# Designing a nanobody against a Neisseria periplasmic protein

The target is a periplasmic protein from Neisseria sp. 3986, possibly a single domain of it: MKKTFTALLISAAAASPLAMAKDVNIAENTSGLPAAQVENIARAAMALGAKEPLVIQKSADGVRISGSDSAVCQVKLSQDANPKILNVSCKK

The starting nanobody, numbered sequentially along its chain, is: QVQLVESGGGLVQAGGSLRLSCAASGSSISSYVMGWYRQAPGKQRELVAAINSDGSANYADSVKGRFTLSRDNAKNTVYLQMNSLKPEDTAVYYCNVLLDPEYWGQGTQVTVSS

Modelled complex:
């Protein structure tokens, strides 16, 4: 009877239950973004070199994702109700 | 709506090269950050590279120095040049936006034989 919460993690492109994404380890998130967008941005940052646990902080024009390995991704977002990514820059 | 079509995949020996294309139609992608993702059998689809509207790019560690992402906004197209290919690069490759990628194309198969 109970429905599992796997469907929303599909934004990480999991195609089947056996391919379900592992939860992202986020130590702090002050971004104010919806959970699905936070997960998308966090997984992008991890793919581009940031190591868990992640710290995600609101910045003047988007968010900053810091990994435990001093990798930092700056994500610039448009300032409308349905934001889009305007720029991504990841540095170690 | 934007339609994205991936092409350029194929069978190549290890050490070889392929150039993938992501052709967009319906709307311009010139203002979007575009990503290339790959999905190997039994694995999750994962981002390997992303390119900003100004042409600057970010790469996963596993592909740095071997893959080069570029864009041609006049052709509404993004390219992934893959050099020094390894069997571990075998996957279906997809392009998409980075935030809220709700729709995926068929992708293009890349198979790297040892």
């Amino acid at each position: 009877m109970k429905k599992t919460f796997t469907a929303l993690l599909i934004s990480a492109a999991a195609a089947s239950p056996l391919a379900m994404a592992k939860d992202v380890n986020i130590a702090e998130n002050t971004s104010g973004l919806p959970a699905a967008q936070v997960e998308n941005i966090a997984r992008a940052a991890m793919a581009l070199g940031a190591k868990e646990p992640l710290v995600i902080q609101k910045s003047a024009d988007g968010v900053r994702i810091s990994g435990s390995d001093s990798a930092v991704c700056q994500v610039k977002l448009s300032q409308d109700a349905n934001p889009k990514i305007l720029n991504v820059s990841c540095k170690k | 709506q934007v339609q994205l079509v991936e092409s350029g995949g194929g069978l190549v020996q290890a050490g070889g090269s392929l150039r993938l294309s992501c052709a967009a139609s319906g709307s311009s992608i010139s203002s979007y950050v575009m990503g290339w993702y790959r999905q190997a059998p039994g694995k999750q689809r994962e981002l390997v590279a992303a390119i900003n509207s100004d042409g600057s790019a970010n790469y996963a560690d596993s592909v740095k120095g071997r893959f080069t992402l570029s864009r041609d906004n006049a052709k509404n197209t993004v390219y992934l040049q893959m050099n020094s290919l390894k069997p571990e690069d075998t996957a279906v490759y997809y392009c998409n936006v980075l935030l809220d990628p709700e729709y995926w194309g068929q992708g293009t198969q890349v198979t790297v034989s040892s």

Every structure and effect on binding here is a prediction model's presumably reasonable guess, and none has been measured.

## CDR3 and CDR1 against target residues 83 to 87

Binder L99, in CDR3, packs against target Q37, I41, P83, K84 and I85. What does L99R do?

It is predicted to weaken binding sharply. The binder shifts, leaving R99 against target K84 with a backbone hydrogen bond to N40, and binder D100 loses its hydrogen bond to target Q37. A long, positive side chain probably fits poorly beside a lysine. The starting sequence remains the working design.

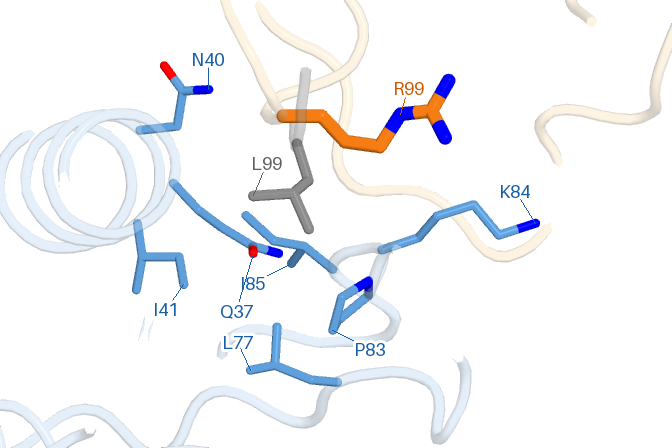
L99R near target Q37, I41, K84 and I85, with the old side chain in gray, the new one in orange and target residues in blue. Dashes in these pictures mark polar contacts in a single prediction; some don't hold up in repeat predictions, and the text doesn't count them.

In CDR1, binder V33 rests on target I85, L86 and N87. How does V33N fare?

This candidate is a far poorer predicted binder and is dropped. It has no reliable pose, so its contacts are unknown. Asparagine may be too polar to replace valine on this largely greasy patch.

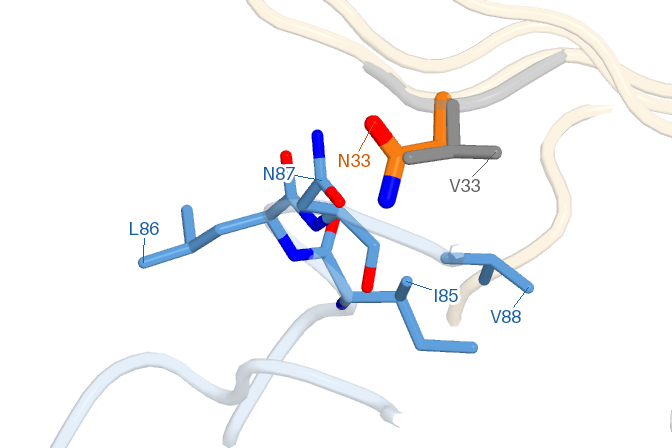
V33N, laid onto the earlier design's pose, beside target I85, L86, N87 and V88.

Binder L99 reaches from target Q37 and I41 across to P83, K84 and I85. What follows from shortening it with L99V?

The mutation is expected to hurt badly, so leucine stays. V99 touches only target K84, and the hydrogen bond from binder D100 to target Q37 disappears. Valine, short and branched near the backbone, seems unable to span the site.

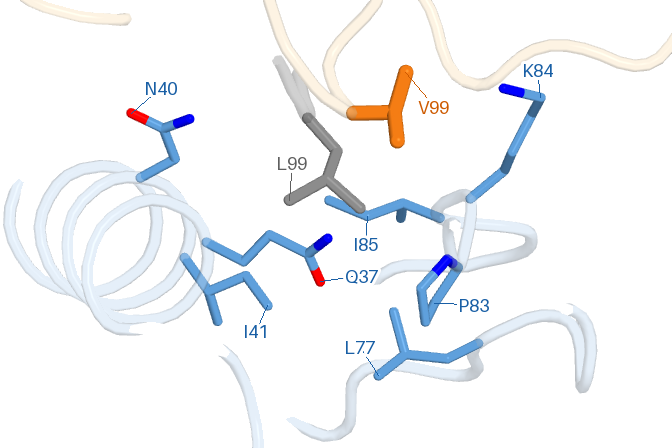
L99V among target Q37, I41, P83, K84 and I85.

Binder V33 lies along target I85, L86 and N87. What is the effect of an aromatic ring here, V33Y?

It is predicted to be strongly deleterious and is set aside. No dependable pose emerges, plausibly because tyrosine is too bulky for the space against the target strand.

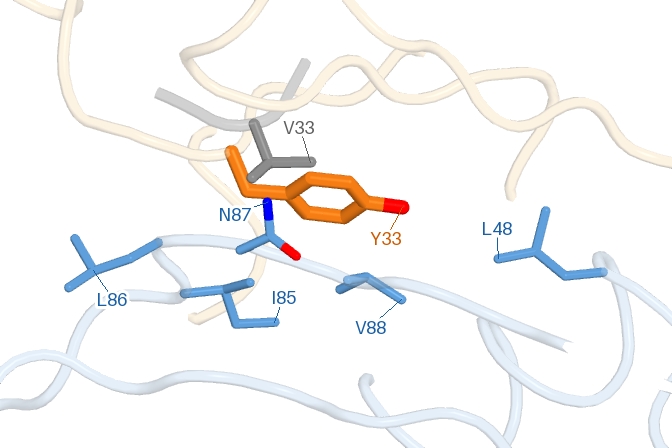
V33Y with target L48, I85, L86, N87 and V88.

Binder L98, in CDR3, only grazes target N40, I85 and V88. How does L98V compare?

It underperforms by a wide margin in silico and is discarded. V98 brushes target N40, A44 and I85, the pose moves, and binder D100 loses its hydrogen bond to target Q37. Leucine's light contacts hardly explain so large an effect; it may help position the loop.

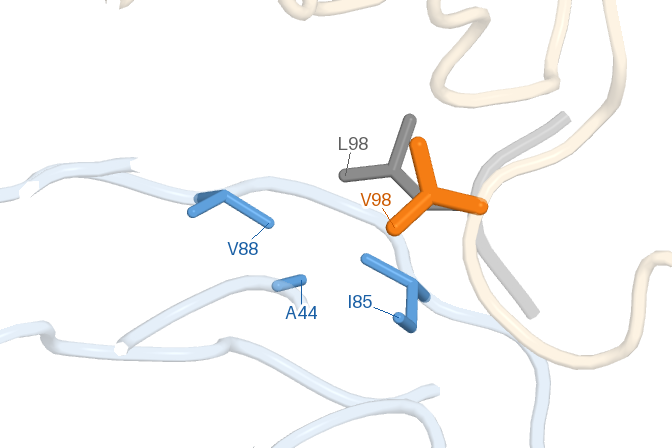
L98V near target A44, I85 and V88.

What happens when V33G removes the binder side chain that sits on target I85, L86 and N87?

Predicted binding becomes much weaker, and valine is retained. G33 forms a backbone-to-backbone hydrogen bond with target I85, binder S53 forms one with target L86, and binder N52 now packs against target V88. These gains apparently cannot repay the loss of valine's nonpolar surface and the extra flexibility of glycine.

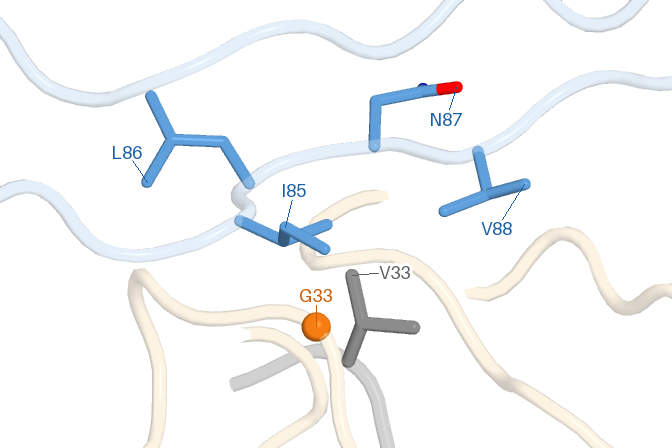
V33G beside target I85, L86, N87 and V88.

Binder S31, in CDR1, makes only glancing contact with target K84. What does the much larger side chain of S31W bring?

This candidate is a poorer predicted binder and is not kept. The pose changes, and W31 finds no lasting contact with the target. The ring probably adds bulk where there is no surface to receive it.

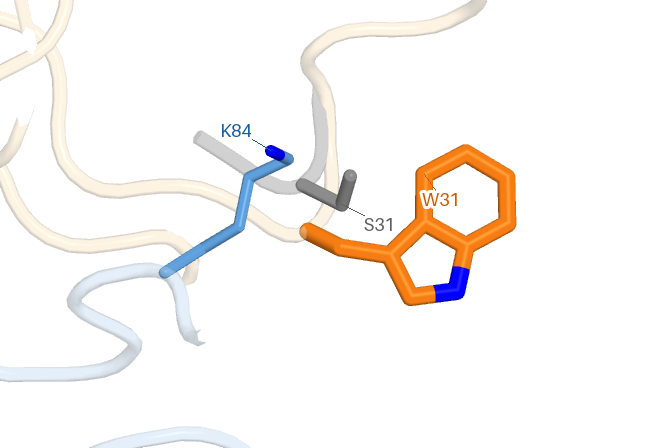
S31W near target K84.

## CDR2 along the target strand

Binder N58, in CDR2, packs against target L48 and hydrogen-bonds to the backbone of V88 and C90. How does N58Y turn out?

The mutation is expected to hurt considerably and is left behind. Y58 still touches target L48, but the backbone bonds vanish, the binder shifts, and the salt bridge between binder D61 and target K92 breaks. Asparagine's compact amide can both donate and accept hydrogen bonds along a strand, a geometry tyrosine is unlikely to reproduce.

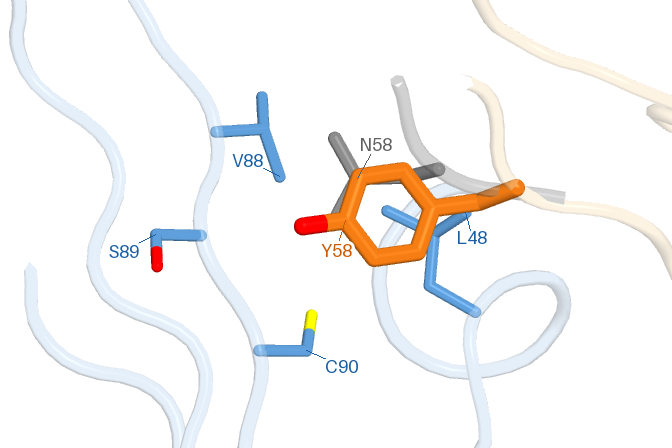
N58Y with target L48, V88, S89 and C90.

Nearby, binder N52 lies against target N87 and hydrogen-bonds to the backbone of V88. What comes of N52F?

It is predicted to weaken binding greatly, so asparagine stays. The candidate cannot be placed with confidence. Phenylalanine's side chain cannot make that hydrogen bond, which probably helps align CDR2 with the strand.

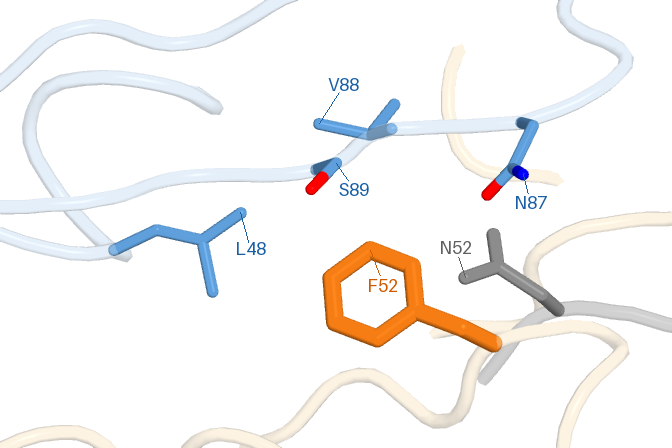
N52F with target L48, N87, V88 and S89.

## The loops around target residues 84 to 88

Binder L98 lightly brushes target N40, I85 and V88. What does the more flexible methionine of L98M do?

The result is a much poorer predicted binder, which is dropped. M98 packs against target V88, but the pose shifts. Together with the valine result, this suggests that leucine's particular shape matters more than greasiness alone.

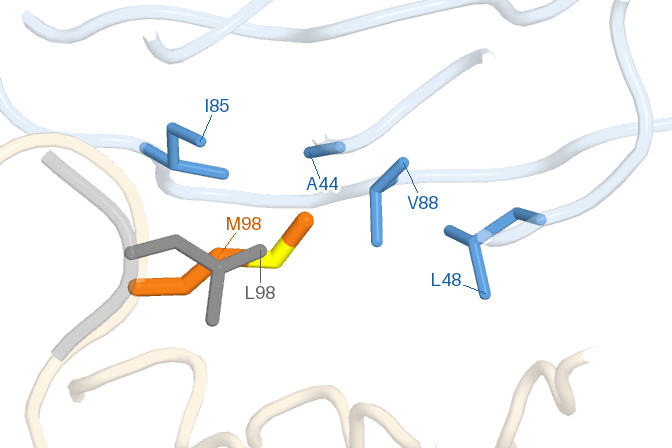
L98M near target A44, L48, I85 and V88.

In CDR1, binder Y32 packs against target K84. How does Y32L fare?

This candidate outperforms the starting sequence in silico and becomes the working design. L32 also packs against target K84, so the contacts do not explain the gain. Leucine may simply sit more comfortably along the lysine's hydrocarbon stem.

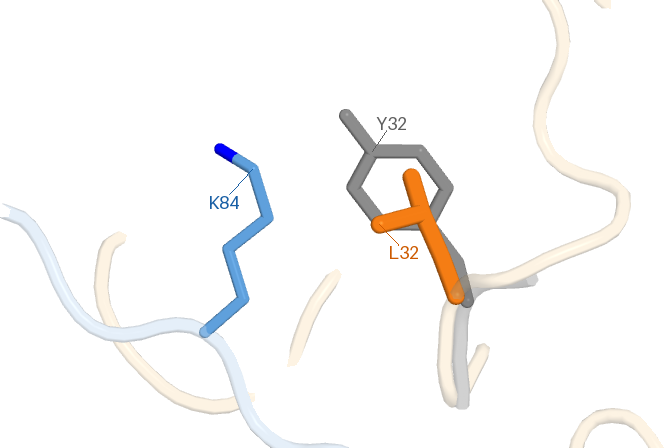
Y32L beside target K84.

Binder N52 touches target N87 and bonds to the backbone of V88. What happens with N52L, which is similar in size but nonpolar?

It is predicted to be highly deleterious and is not adopted. As with phenylalanine, there is no trustworthy pose. Since leucine adds little bulk, the missing amide is the likelier cause in both cases.

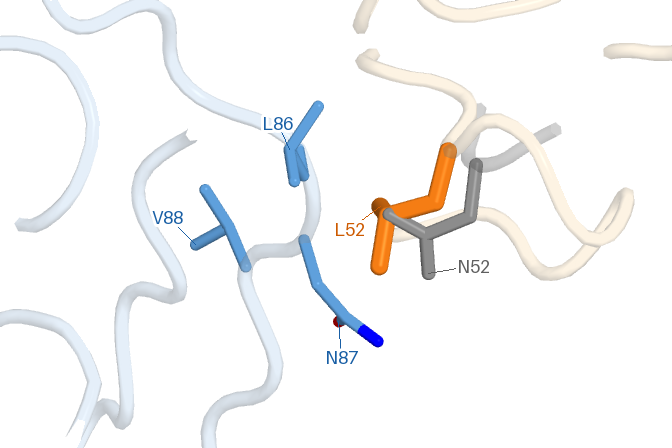
N52L with target L86, N87 and V88.

## CDR3 and the target helix

In the working design, binder L99 contacts target Q37, I41, P83 and I85. What is the effect of L99N?

It is predicted to strengthen binding and joins Y32L in the working design. N99 packs against target K84 and I85 and hydrogen-bonds to the I85 backbone, while the backbone of binder L98 gains a bond to target N40. There are costs: binder D100 loses its packing and hydrogen bond with target Q37, and binder K64 comes near the like-charged target K92. Asparagine probably suits the site by keeping roughly leucine's shape, unlike arginine or valine, while adding a partner for the target backbone.

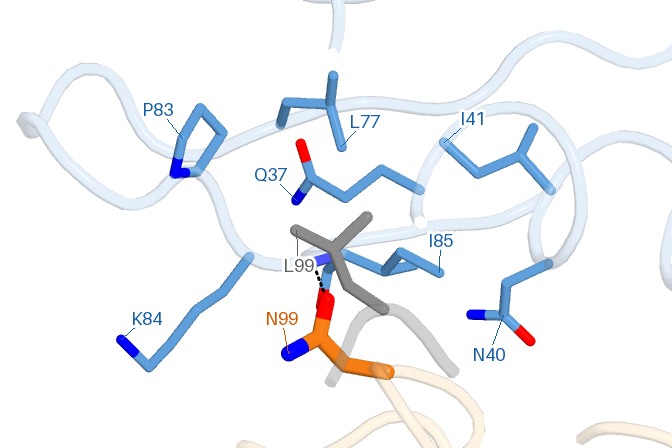
L99N among target Q37, N40, I41, K84 and I85.

Binder D100, in CDR3, now makes only faint contact with target N40. What follows from D100L?

The mutation is predicted to be beneficial and is carried forward. L100 packs against A36, Q37 and N40 on the target helix, and binder N99 gains a hydrogen bond to target Q37, although binder V33 loses touch with target N87. Leucine likely helps by covering the helix surface in place of a charge that had no partner.

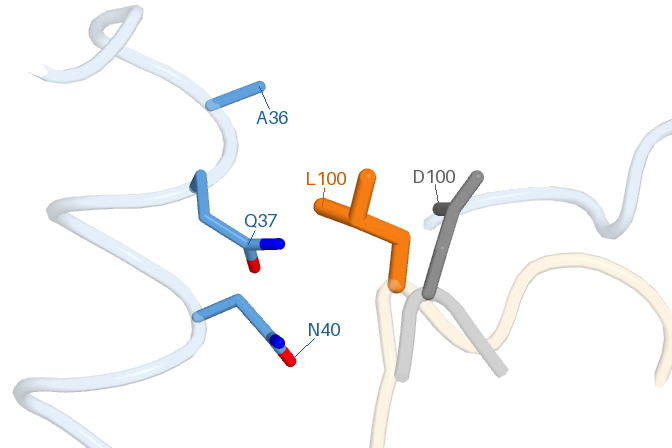
D100L against target A36, Q37 and N40.

With binder L100 resting on target A36, Q37 and N40, what does L100G do?

It underperforms heavily in silico, so leucine remains. G100 holds no stable target contact, and the pose moves. Binder L98 loses its backbone bond to target N40, and binder N99 loses both its bond to target Q37 and its packing on K84. This suggests that leucine braces the whole loop, and that removing aspartate's charge is not enough.

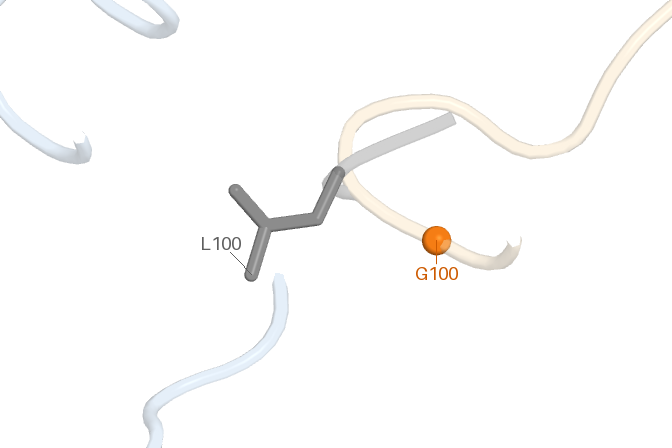
L100G, with the old binder laid onto the new pose and no target residue close enough to draw.

Binder Y103, at the end of CDR3, has no persistent contact with the target. How does Y103H compare?

It is predicted to be neutral, and the working design keeps tyrosine. H103 makes no persistent contact either, which probably explains why the swap matters so little.

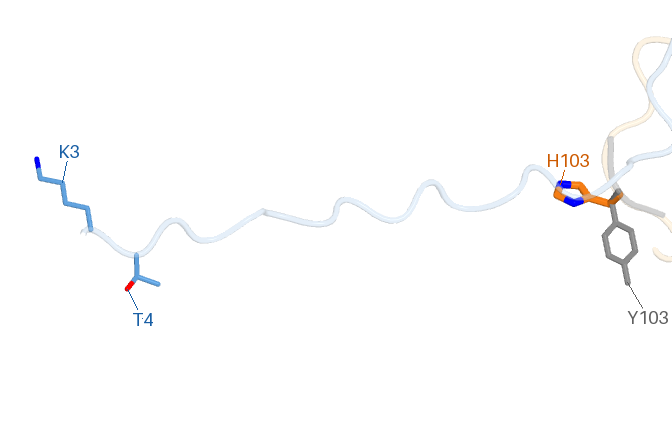
Y103H with target K3 and T4.

## What the target asks of a binder

The best design carries Y32L, L99N and D100L. It is a far better predicted binder than the start, and its interface is modelled with confidence.

Its sequence is: QVQLVESGGGLVQAGGSLRLSCAASGSSISSLVMGWYRQAPGKQRELVAAINSDGSANYADSVKGRFTLSRDNAKNTVYLQMNSLKPEDTAVYYCNVLNLPEYWGQGTQVTVSS

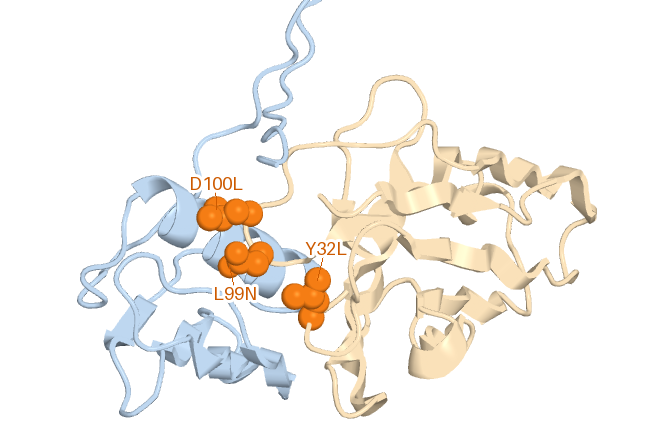
The final complex, with the target in pale blue, the binder in pale orange and side chains that differ from the start as orange spheres.

The predictions favor compact amides where the target exposes its backbone. Binder N52 and N58 bond to the strand at target V88 and C90, while binder N99 bonds to the backbone of target I85 and also to Q37.

Around these, they favor medium-sized nonpolar side chains: binder V33 on target L86, binder L98 on target V88, and binder L100 on the helix at target A36, Q37 and N40. Leucine is also preferred to tyrosine at binder position 32, although it is not among the final interface's main contacts. The framework adds binder L47 against target A44, A47 and L48, binder Q44 against target A21, and a salt bridge from binder D61 to target K92, though none of these positions is tested by mutation.

The predictions argue against aromatic rings at binder positions 31, 33, 52 and 58, glycine at 33 or 100, asparagine at 33, leucine at 52, and arginine or valine at 99. Even conservative swaps at 98 are disfavored, whereas 103 tolerates histidine. New contacts appear to pay only when the binder keeps its existing hold on the target.